User: What is the target?

Expert: It is a NifB/NifX family molybdenum-iron cluster-binding protein from Acetobacterium, possibly a single domain of it. The site spans two helical stretches and neighbouring strands and loops.

User: Here is the target sequence: MRIAAVSSDGKLINQHFGQARDFYIFDIMNEGYKFLGIRTGKPFCSGGEHDDGELYNAVDLISDCDYLLAVQVGHGAQKELKNHGIMVKITRGIFKDCLYAFYKELETEGLIERKGA

And the starting 63-residue minibinder: SDEEFLAAKEANYRKVAARLERRRNGEATEEELEQPNYTDEADEERLRHHEERIAILRARLAQ

The predicted pose of the binder on its target:
């Protein structure tokens, strides 16, 4: 399982998906999670304006992910993410705490998959 | 549904494969060339990851 987390500073999950530039990418494994890197795109929602082309670019950039962690995701963006098989987890707070809590949620639900088994 | 999720992942796989092929054939758009995350190596890794995810989903649906 792979996730994208939206953060402006790598310390907090603190951004709306439409304002996101940096996506922090992690693989979730049976023993924890592994940081893969940062992917940088362009915001698609600014000042009340919505850019569908940049929405599609942002979703394409993370299309290998199964989950997006963000403070907020607009309705239209949620539809586009779902069309790409990307689920949304609304969360905010200290980045590492949010990741750990999400990892434990998946573990409790039996959704952690063995990688490379 | 799991069938819809699998179909989405298969569509994503095809899109990444087409983007990689465009880059290899010199047909990448300027926008694709400006995105540093669409290198041959990065998209090859994405394809391998998609293959693993698709295999897992297919196995679950077969149960």
């Amino acid at each position: 399982m792979r996730i994208a987390a939206v953060s402006s500073d790598g310390k907090l999950i603190n951004q709306h998906f439409g304002q996101a530039r940096d996506f922090y990418i992690f693989d979730i494994m049976n023993e924890g999670y592994k940081f893969l890197g940062i992917r940088t795109g362009k915001p698609f929602c600014s000042g009340g304006e919505h850019d569908d082309g940049e929405l599609y670019n942002a979703v394409d950039l993370i299309s290998d992910c199964d989950y997006l962690l963000a403070v907020q995701v607009g309705h239209g963006a949620q539809k586009e993410l779902k069309n790409h098989g990307i689920m949304v987890k609304i969360t905010r707070g200290i980045f590492k705490d949010c990741l750990y809590a999400f990892y434990k949620e998946l573990e409790t639900e039996g959704l952690i998959e063995r990688k490379g088994a | 549904s799991d069938e819809e999720f699998l179909a989405a992942k298969e569509a994503n796989y095809r899109k990444v494969a087409a983007r990689l092929e465009r880059r290899r054939n010199g047909e990448a758009t300027e926008e694709e060339l400006e995105q540093p995350n669409y290198t041959d190596e990065a998209d090859e890794e994405r394809l391998r990851h998609h293959e693993e995810r698709i295999a897992i989903l297919r196995a679950r649906l077969a149960q």

Expert: Every structure and outcome here is a computed prediction, and no affinity is measured. Each trial is compared with the template, meaning the best design so far.

User: Does Lys15Arg+Glu31Asn, in helices 1 and 2, gain or lose predicted affinity?

Expert: It gains, and becomes the template. Arg15 keeps the hydrogen bond to target His84, while binder Arg19 takes over the salt bridge to target Asp60. Asn31 still bonds to target Asn57 but no longer puts a negative charge near target Glu54. Relieving that repulsion may help, though neither mutation is tried alone.

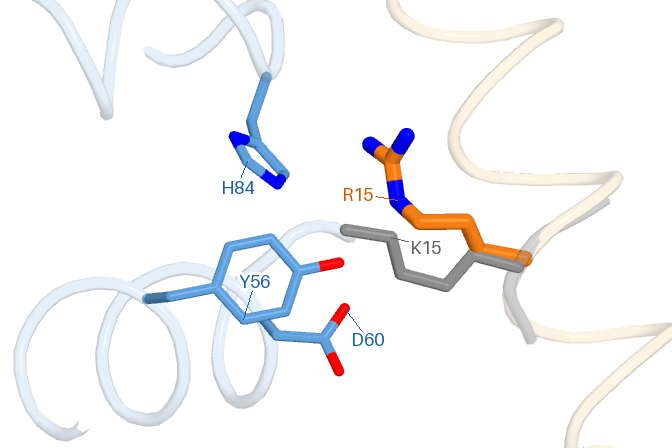
Lys15Arg is shown with target Tyr56, Asp60 and His84, with the old side chain gray, the new one orange and target residues blue. Here and below, any dashes link polar atoms that lie close in one sampled model; only those that persist from model to model count as bonds in the text.

User: Imagine Arg19Tyr+Gln35Asn, in helix 1 and the loop before helix 3. How would affinity compare?

Expert: It is predicted to be far lower, with no reliable binding pose. Tyrosine cannot replace Arg19's charge at target Asp60. Gln35 bonds to the backbone of target Thr40 and rests against Leu61, which the shorter asparagine may struggle to reach.

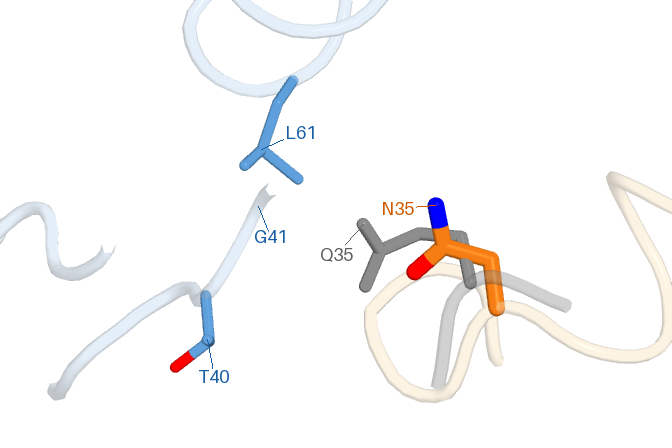
Gln35Asn is shown with target Thr40, Gly41 and Leu61.

User: Would Lys9Tyr+Arg53Gln, in helices 1 and 3, make the binder better?

Expert: Probably not; it looks far worse, and its placement is uncertain. Both original residues form salt bridges with target Asp66, and Lys9 also bonds to the backbone of target Cys65 and Gly85. Neutral replacements would leave that aspartate without these partners.

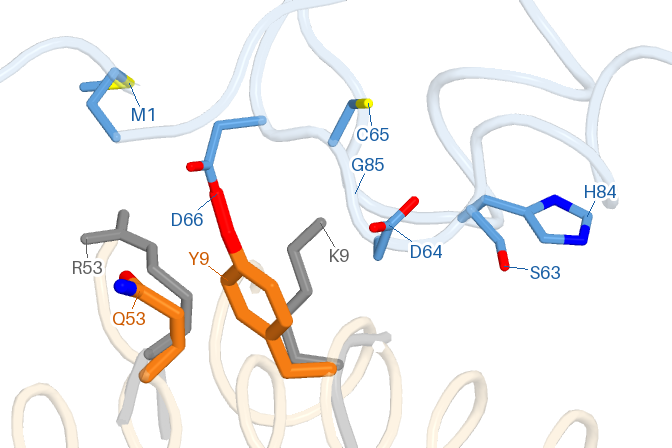
Lys9Tyr+Arg53Gln is shown with target residues including Asp64, Cys65, Asp66 and Gly85.

User: Evaluate Arg19Gly+His49Gly, in helices 1 and 3.

Expert: Predicted affinity falls sharply, and no dependable complex emerges. The side chains removed are Arg19, which pairs with target Asp60, and His49, which packs and hydrogen bonds at target Arg2 and Asp64. Glycine may also loosen both helices.

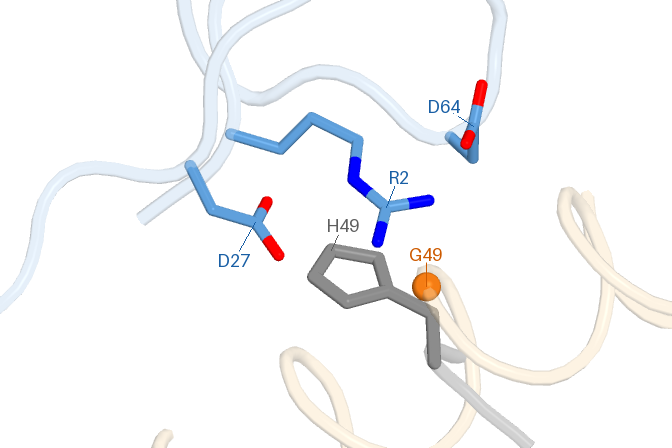
His49Gly is shown with target Arg2, Asp27 and Asp64.

User: Is affinity gained or lost with Ala8Ile+Glu45Lys, in helices 1 and 3?

Expert: Neither; predicted affinity is about the same, so the template stays. Ile8 sits against target His84 as alanine did. Lys45 makes no lasting contact, giving up glutamate's salt bridge to target Arg2 but also its repulsion from Asp64. Those effects may cancel.

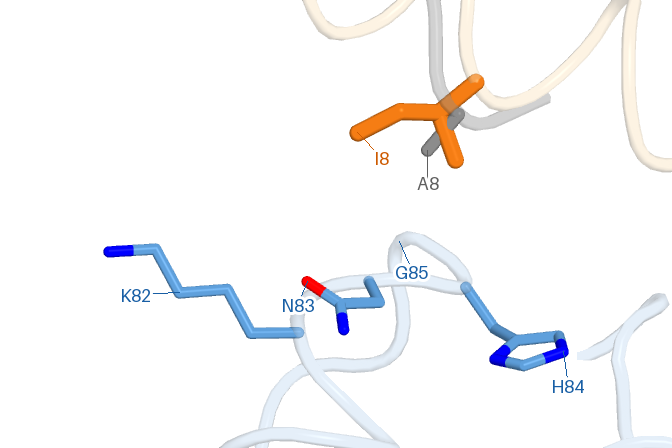
Ala8Ile is shown with target Lys82, Asn83, His84 and Gly85.

User: Suppose the only changes are Tyr38Trp+Glu45Met, in the loop and helix 3. How does that compare?

Expert: Expected affinity is much lower, and the pose is unresolved. Tyr38 hydrogen bonds to target Asp60 and the Leu61 backbone, and packs against Leu61. Tryptophan lacks the hydroxyl and may be too bulky here, while methionine cannot form a salt bridge with target Arg2.

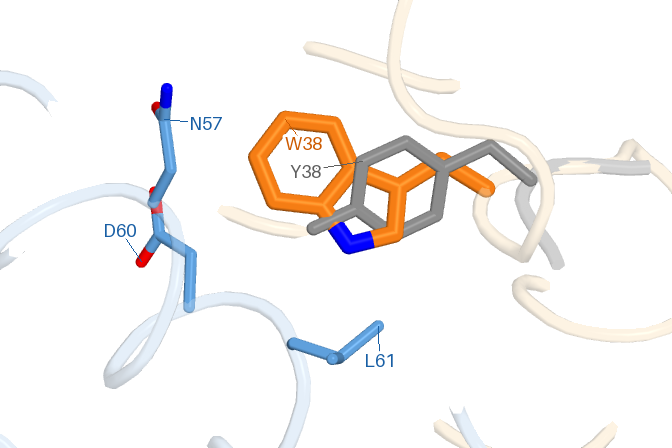
Tyr38Trp is shown with target Asn57, Asp60 and Leu61.

User: Would Gln35Lys+Glu45Arg, also in the loop and helix 3, be an improvement?

Expert: Probably not; it looks much worse, with no trustworthy pose. Lys35 replaces the amide that reaches target Thr40, and Arg45 puts a positive charge near target Arg2. Since lysine was tolerated at binder position 45, charge reversal alone seems an insufficient explanation.

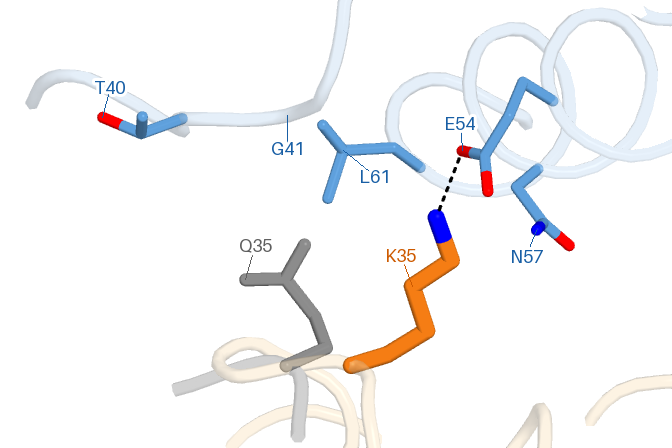
Gln35Lys is shown with target residues including Thr40, Asn57 and Leu61.

User: What is the effect of Tyr38Gly+His50Arg, in the loop and helix 3?

Expert: There is no discernible effect on predicted affinity, and the template is kept. Gly38 loses tyrosine's contacts with target Asp60 and Leu61. Arg50 lies against target Asp64 as histidine did and adds a hydrogen bond to Ser63, while binder Asn37 picks up target Thr40 and Leu61. These gains may offset the missing ring.

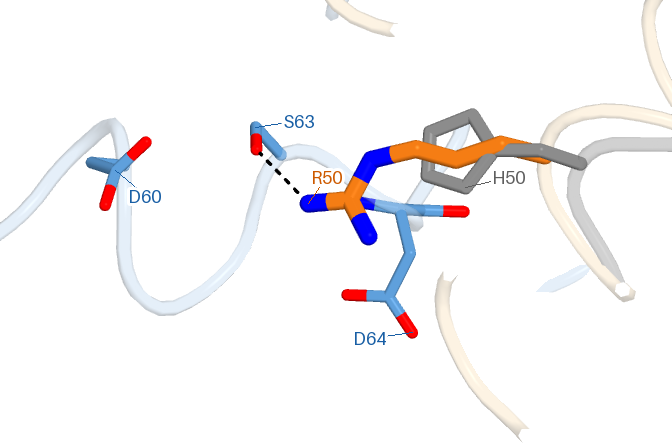
His50Arg is shown with target Asp60, Ser63 and Asp64.

User: Does Arg15Thr+Arg19His, both in helix 1, gain or lose affinity?

Expert: It loses heavily in the prediction. The hydrogen bond to target His84 and the salt bridge to Asp60 disappear, and both shorter side chains only graze Asp60. Binder Arg46 also loses its salt bridge to target Asp64. Reach and positive charge seem to matter along this helix.

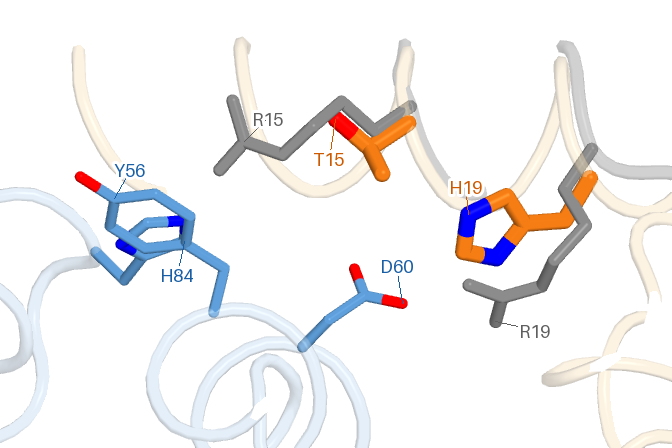
Arg15Thr+Arg19His is shown with target Tyr56, Asp60 and His84.

User: Picture the template with Arg15Tyr+Arg53Val, in helices 1 and 3. Where would affinity stand?

Expert: Far lower, by prediction, and the binder has no convincing placement. A rigid ring replaces the flexible arginine that bonds to target His84. Valine cannot keep the salt bridge to target Asp66, and its branched side chain suits helices poorly.

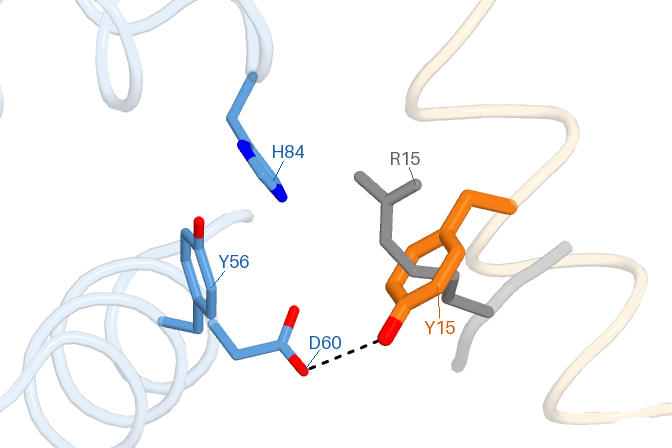
Arg15Tyr is shown with target Tyr56, Asp60 and His84.

User: Would Phe5Ile+Gln35Asp, in helix 1 and the loop, make a better binder?

Expert: Probably not; it looks worse. Phenylalanine covers target Gly85 and Met87, which the smaller isoleucine only brushes. Asp35 loses target Thr40 and Leu61, although binder Asn37 takes up both while leaving target Arg39. Binder Arg46's salt bridge also goes. Both replacements may simply be too short.

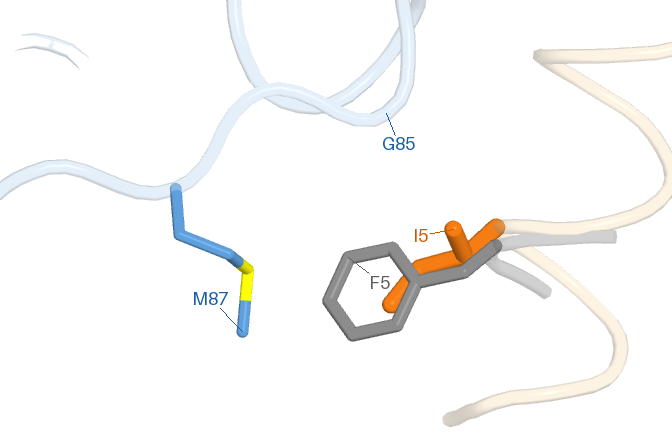
Phe5Ile is shown with target Gly85 and Met87.

User: Evaluate Lys9Val+Asn37Leu, in helix 1 and the loop.

Expert: Computed affinity drops steeply, without a credible pose. Valine has no amino group to engage target Asp66 or the backbone of Cys65 and Gly85. Leu37 puts a hydrophobic group where asparagine lies against target Arg39. Losing lysine's polar network is a plausible cause, but is not isolated.

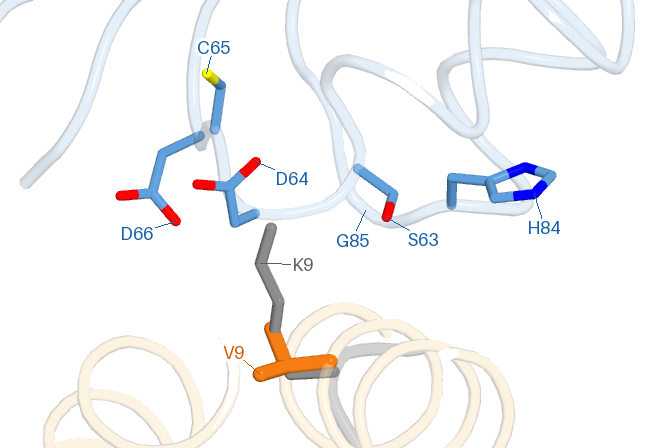
Lys9Val, laid onto the template's pose, is shown with target residues including Cys65, Asp66 and Gly85.

User: Does Glu34Trp+Arg46Lys, in helices 2 and 3, gain or lose?

Expert: It loses a great deal of predicted affinity. Glu34 only skims target Lys42, and tryptophan finds no stable partner. Lys46 stays against target Asp64 and near the like-charged Arg39, but lacks the salt bridge. Binder Gln35 also lets go of target Thr40 and Leu61, and binder Tyr38 of the Leu61 backbone, suggesting a disturbed loop.

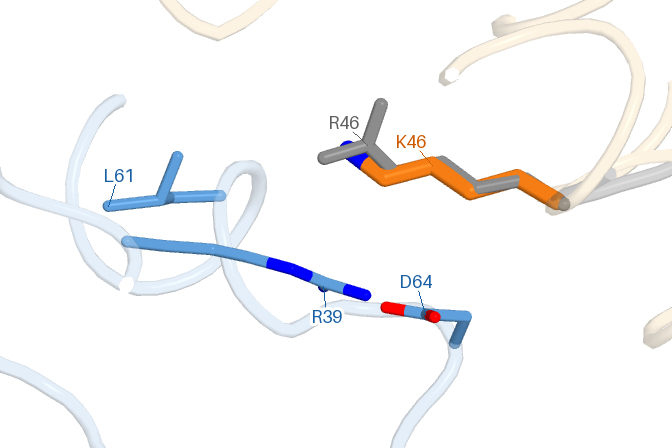
Arg46Lys is shown with target Arg39, Leu61 and Asp64.

User: Imagine Tyr38Asp+Glu45Val, in the loop and helix 3. How would it compare?

Expert: Modelled affinity is far lower, with no well-defined pose. Asp38 would bring a negative charge near target Asp60, and Val45 cannot pair with target Arg2. Earlier variants tolerated losing either original side chain, so repulsion or poor helix fit may matter more than the missing contacts.

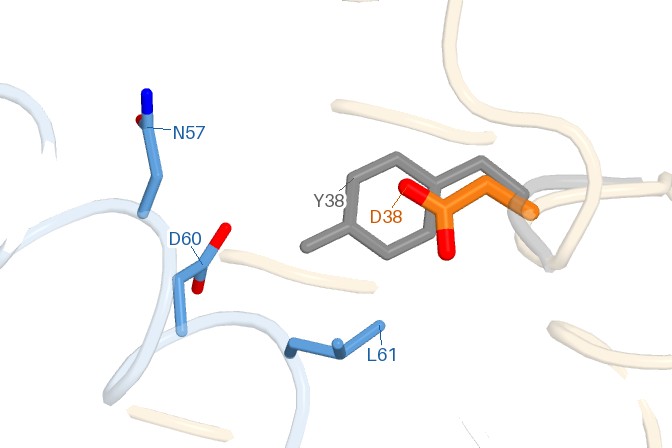
Tyr38Asp, laid onto the template's pose, is shown with target Asn57, Asp60 and Leu61.

User: Would Arg46Ile+His50Asn, both in helix 3, improve the binder?

Expert: Probably not; it looks far worse, and the docking is unreliable. Both original residues press against target Asp64, with Arg46 adding a salt bridge. Smaller, neutral side chains would presumably leave that acid poorly complemented, despite removing the repulsion from target Arg39.

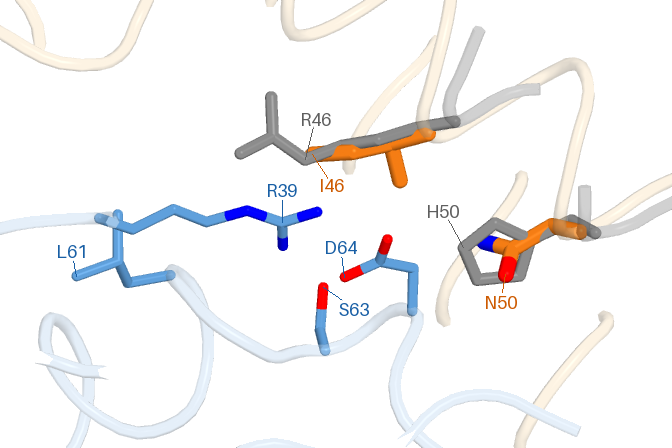
Arg46Ile+His50Asn is shown with target Arg39, Leu61, Ser63 and Asp64.

User: How does Ala8Tyr+Gln35Tyr, in helix 1 and the loop, affect affinity?

Expert: Predicted affinity decreases greatly. Tyr8 extends alanine's contact with target His84 to Lys82, Asn83 and Gly85. Tyr35 trades target Thr40 and Leu61 for a hydrogen bond to Glu54 and packing on Asn57, and binder Arg46 loses its salt bridge. The added contacts do not explain the drop, though losing the loop's original hold might contribute.

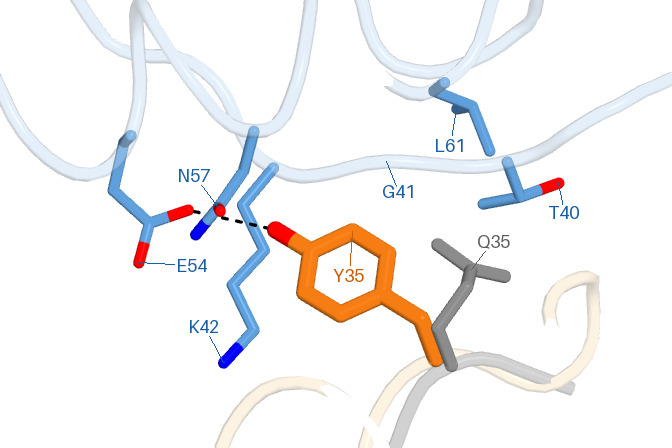
Gln35Tyr is shown with target residues including Thr40, Glu54, Asn57 and Leu61.

User: Does Glu4Ser+His49Trp, in helices 1 and 3, gain or lose affinity?

Expert: It gains predicted affinity and becomes the template. Neither residue at binder position 4 makes a persistent target contact. Trp49 gives up histidine's hydrogen bond to target Arg2, keeps the one to the Asp64 backbone, and extends the packing from Arg2 and Asp64 onto Met1 and Asp27. The broader ring plausibly fits this surface better, though Ser4 could contribute indirectly.

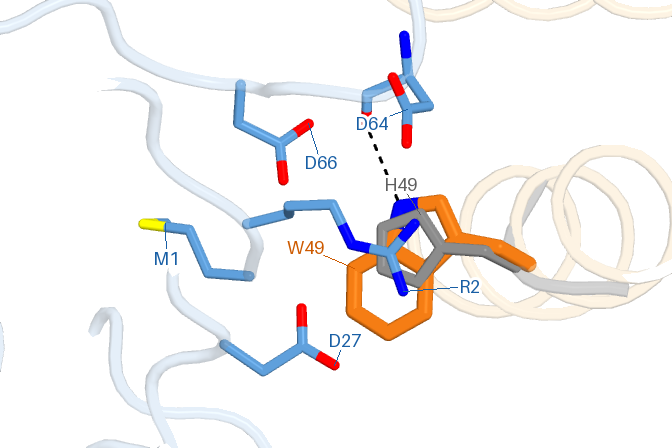
His49Trp is shown with target Met1, Arg2, Asp27, Asp64 and Asp66.

User: Which design is best overall?

Expert: The one carrying Glu4Ser+Lys15Arg+Glu31Asn+His49Trp, which is predicted to bind far better than the start, with a confidently modelled interface.

Its sequence is: SDESFLAAKEANYRRVAARLERRRNGEATENELEQPNYTDEADEERLRWHEERIAILRARLAQ

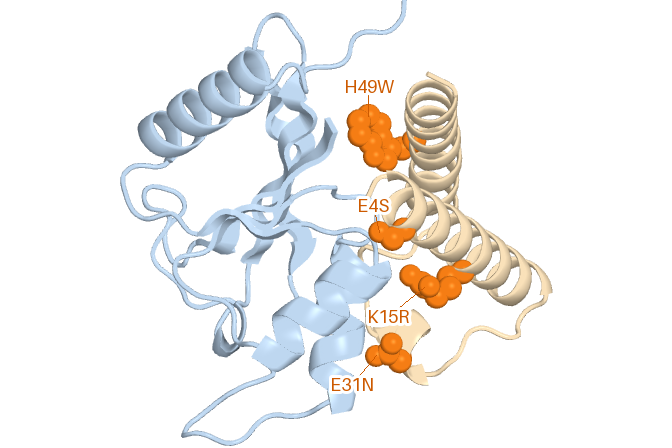
The final complex is shown with the target pale blue, the binder pale orange and the side chains that differ from the start as orange spheres.

User: What does this target want from a binder?

Expert: The predictions favor long, positive side chains facing its acids, though the mutations come in pairs, so individual roles are inferred. Binder Arg15 and Arg19 meet target Asp60, binder Lys9 and Arg53 meet target Asp66, and binder Arg53 and Arg60 reach target Glu113. Binder Arg46 and His50 cover target Asp64, although the best design does without Arg46's salt bridge.

They also favor broad rings at binder position 5, over target Gly85 and Met87, and at 49, beside target Met1, Arg2 and Asp27. Neutral amides suit binder position 31, by target Asn57, and 35, where glutamine reaches target Thr40 and Leu61. Binder positions 8, 38, 45 and 50 tolerate some substitutions, in particular pairings.

The predictions argue against shortening or neutralizing the basic residues, placing acids near target Glu54 or Asp60, replacing binder Gln35, and adding bulk in or beside the binder's loop.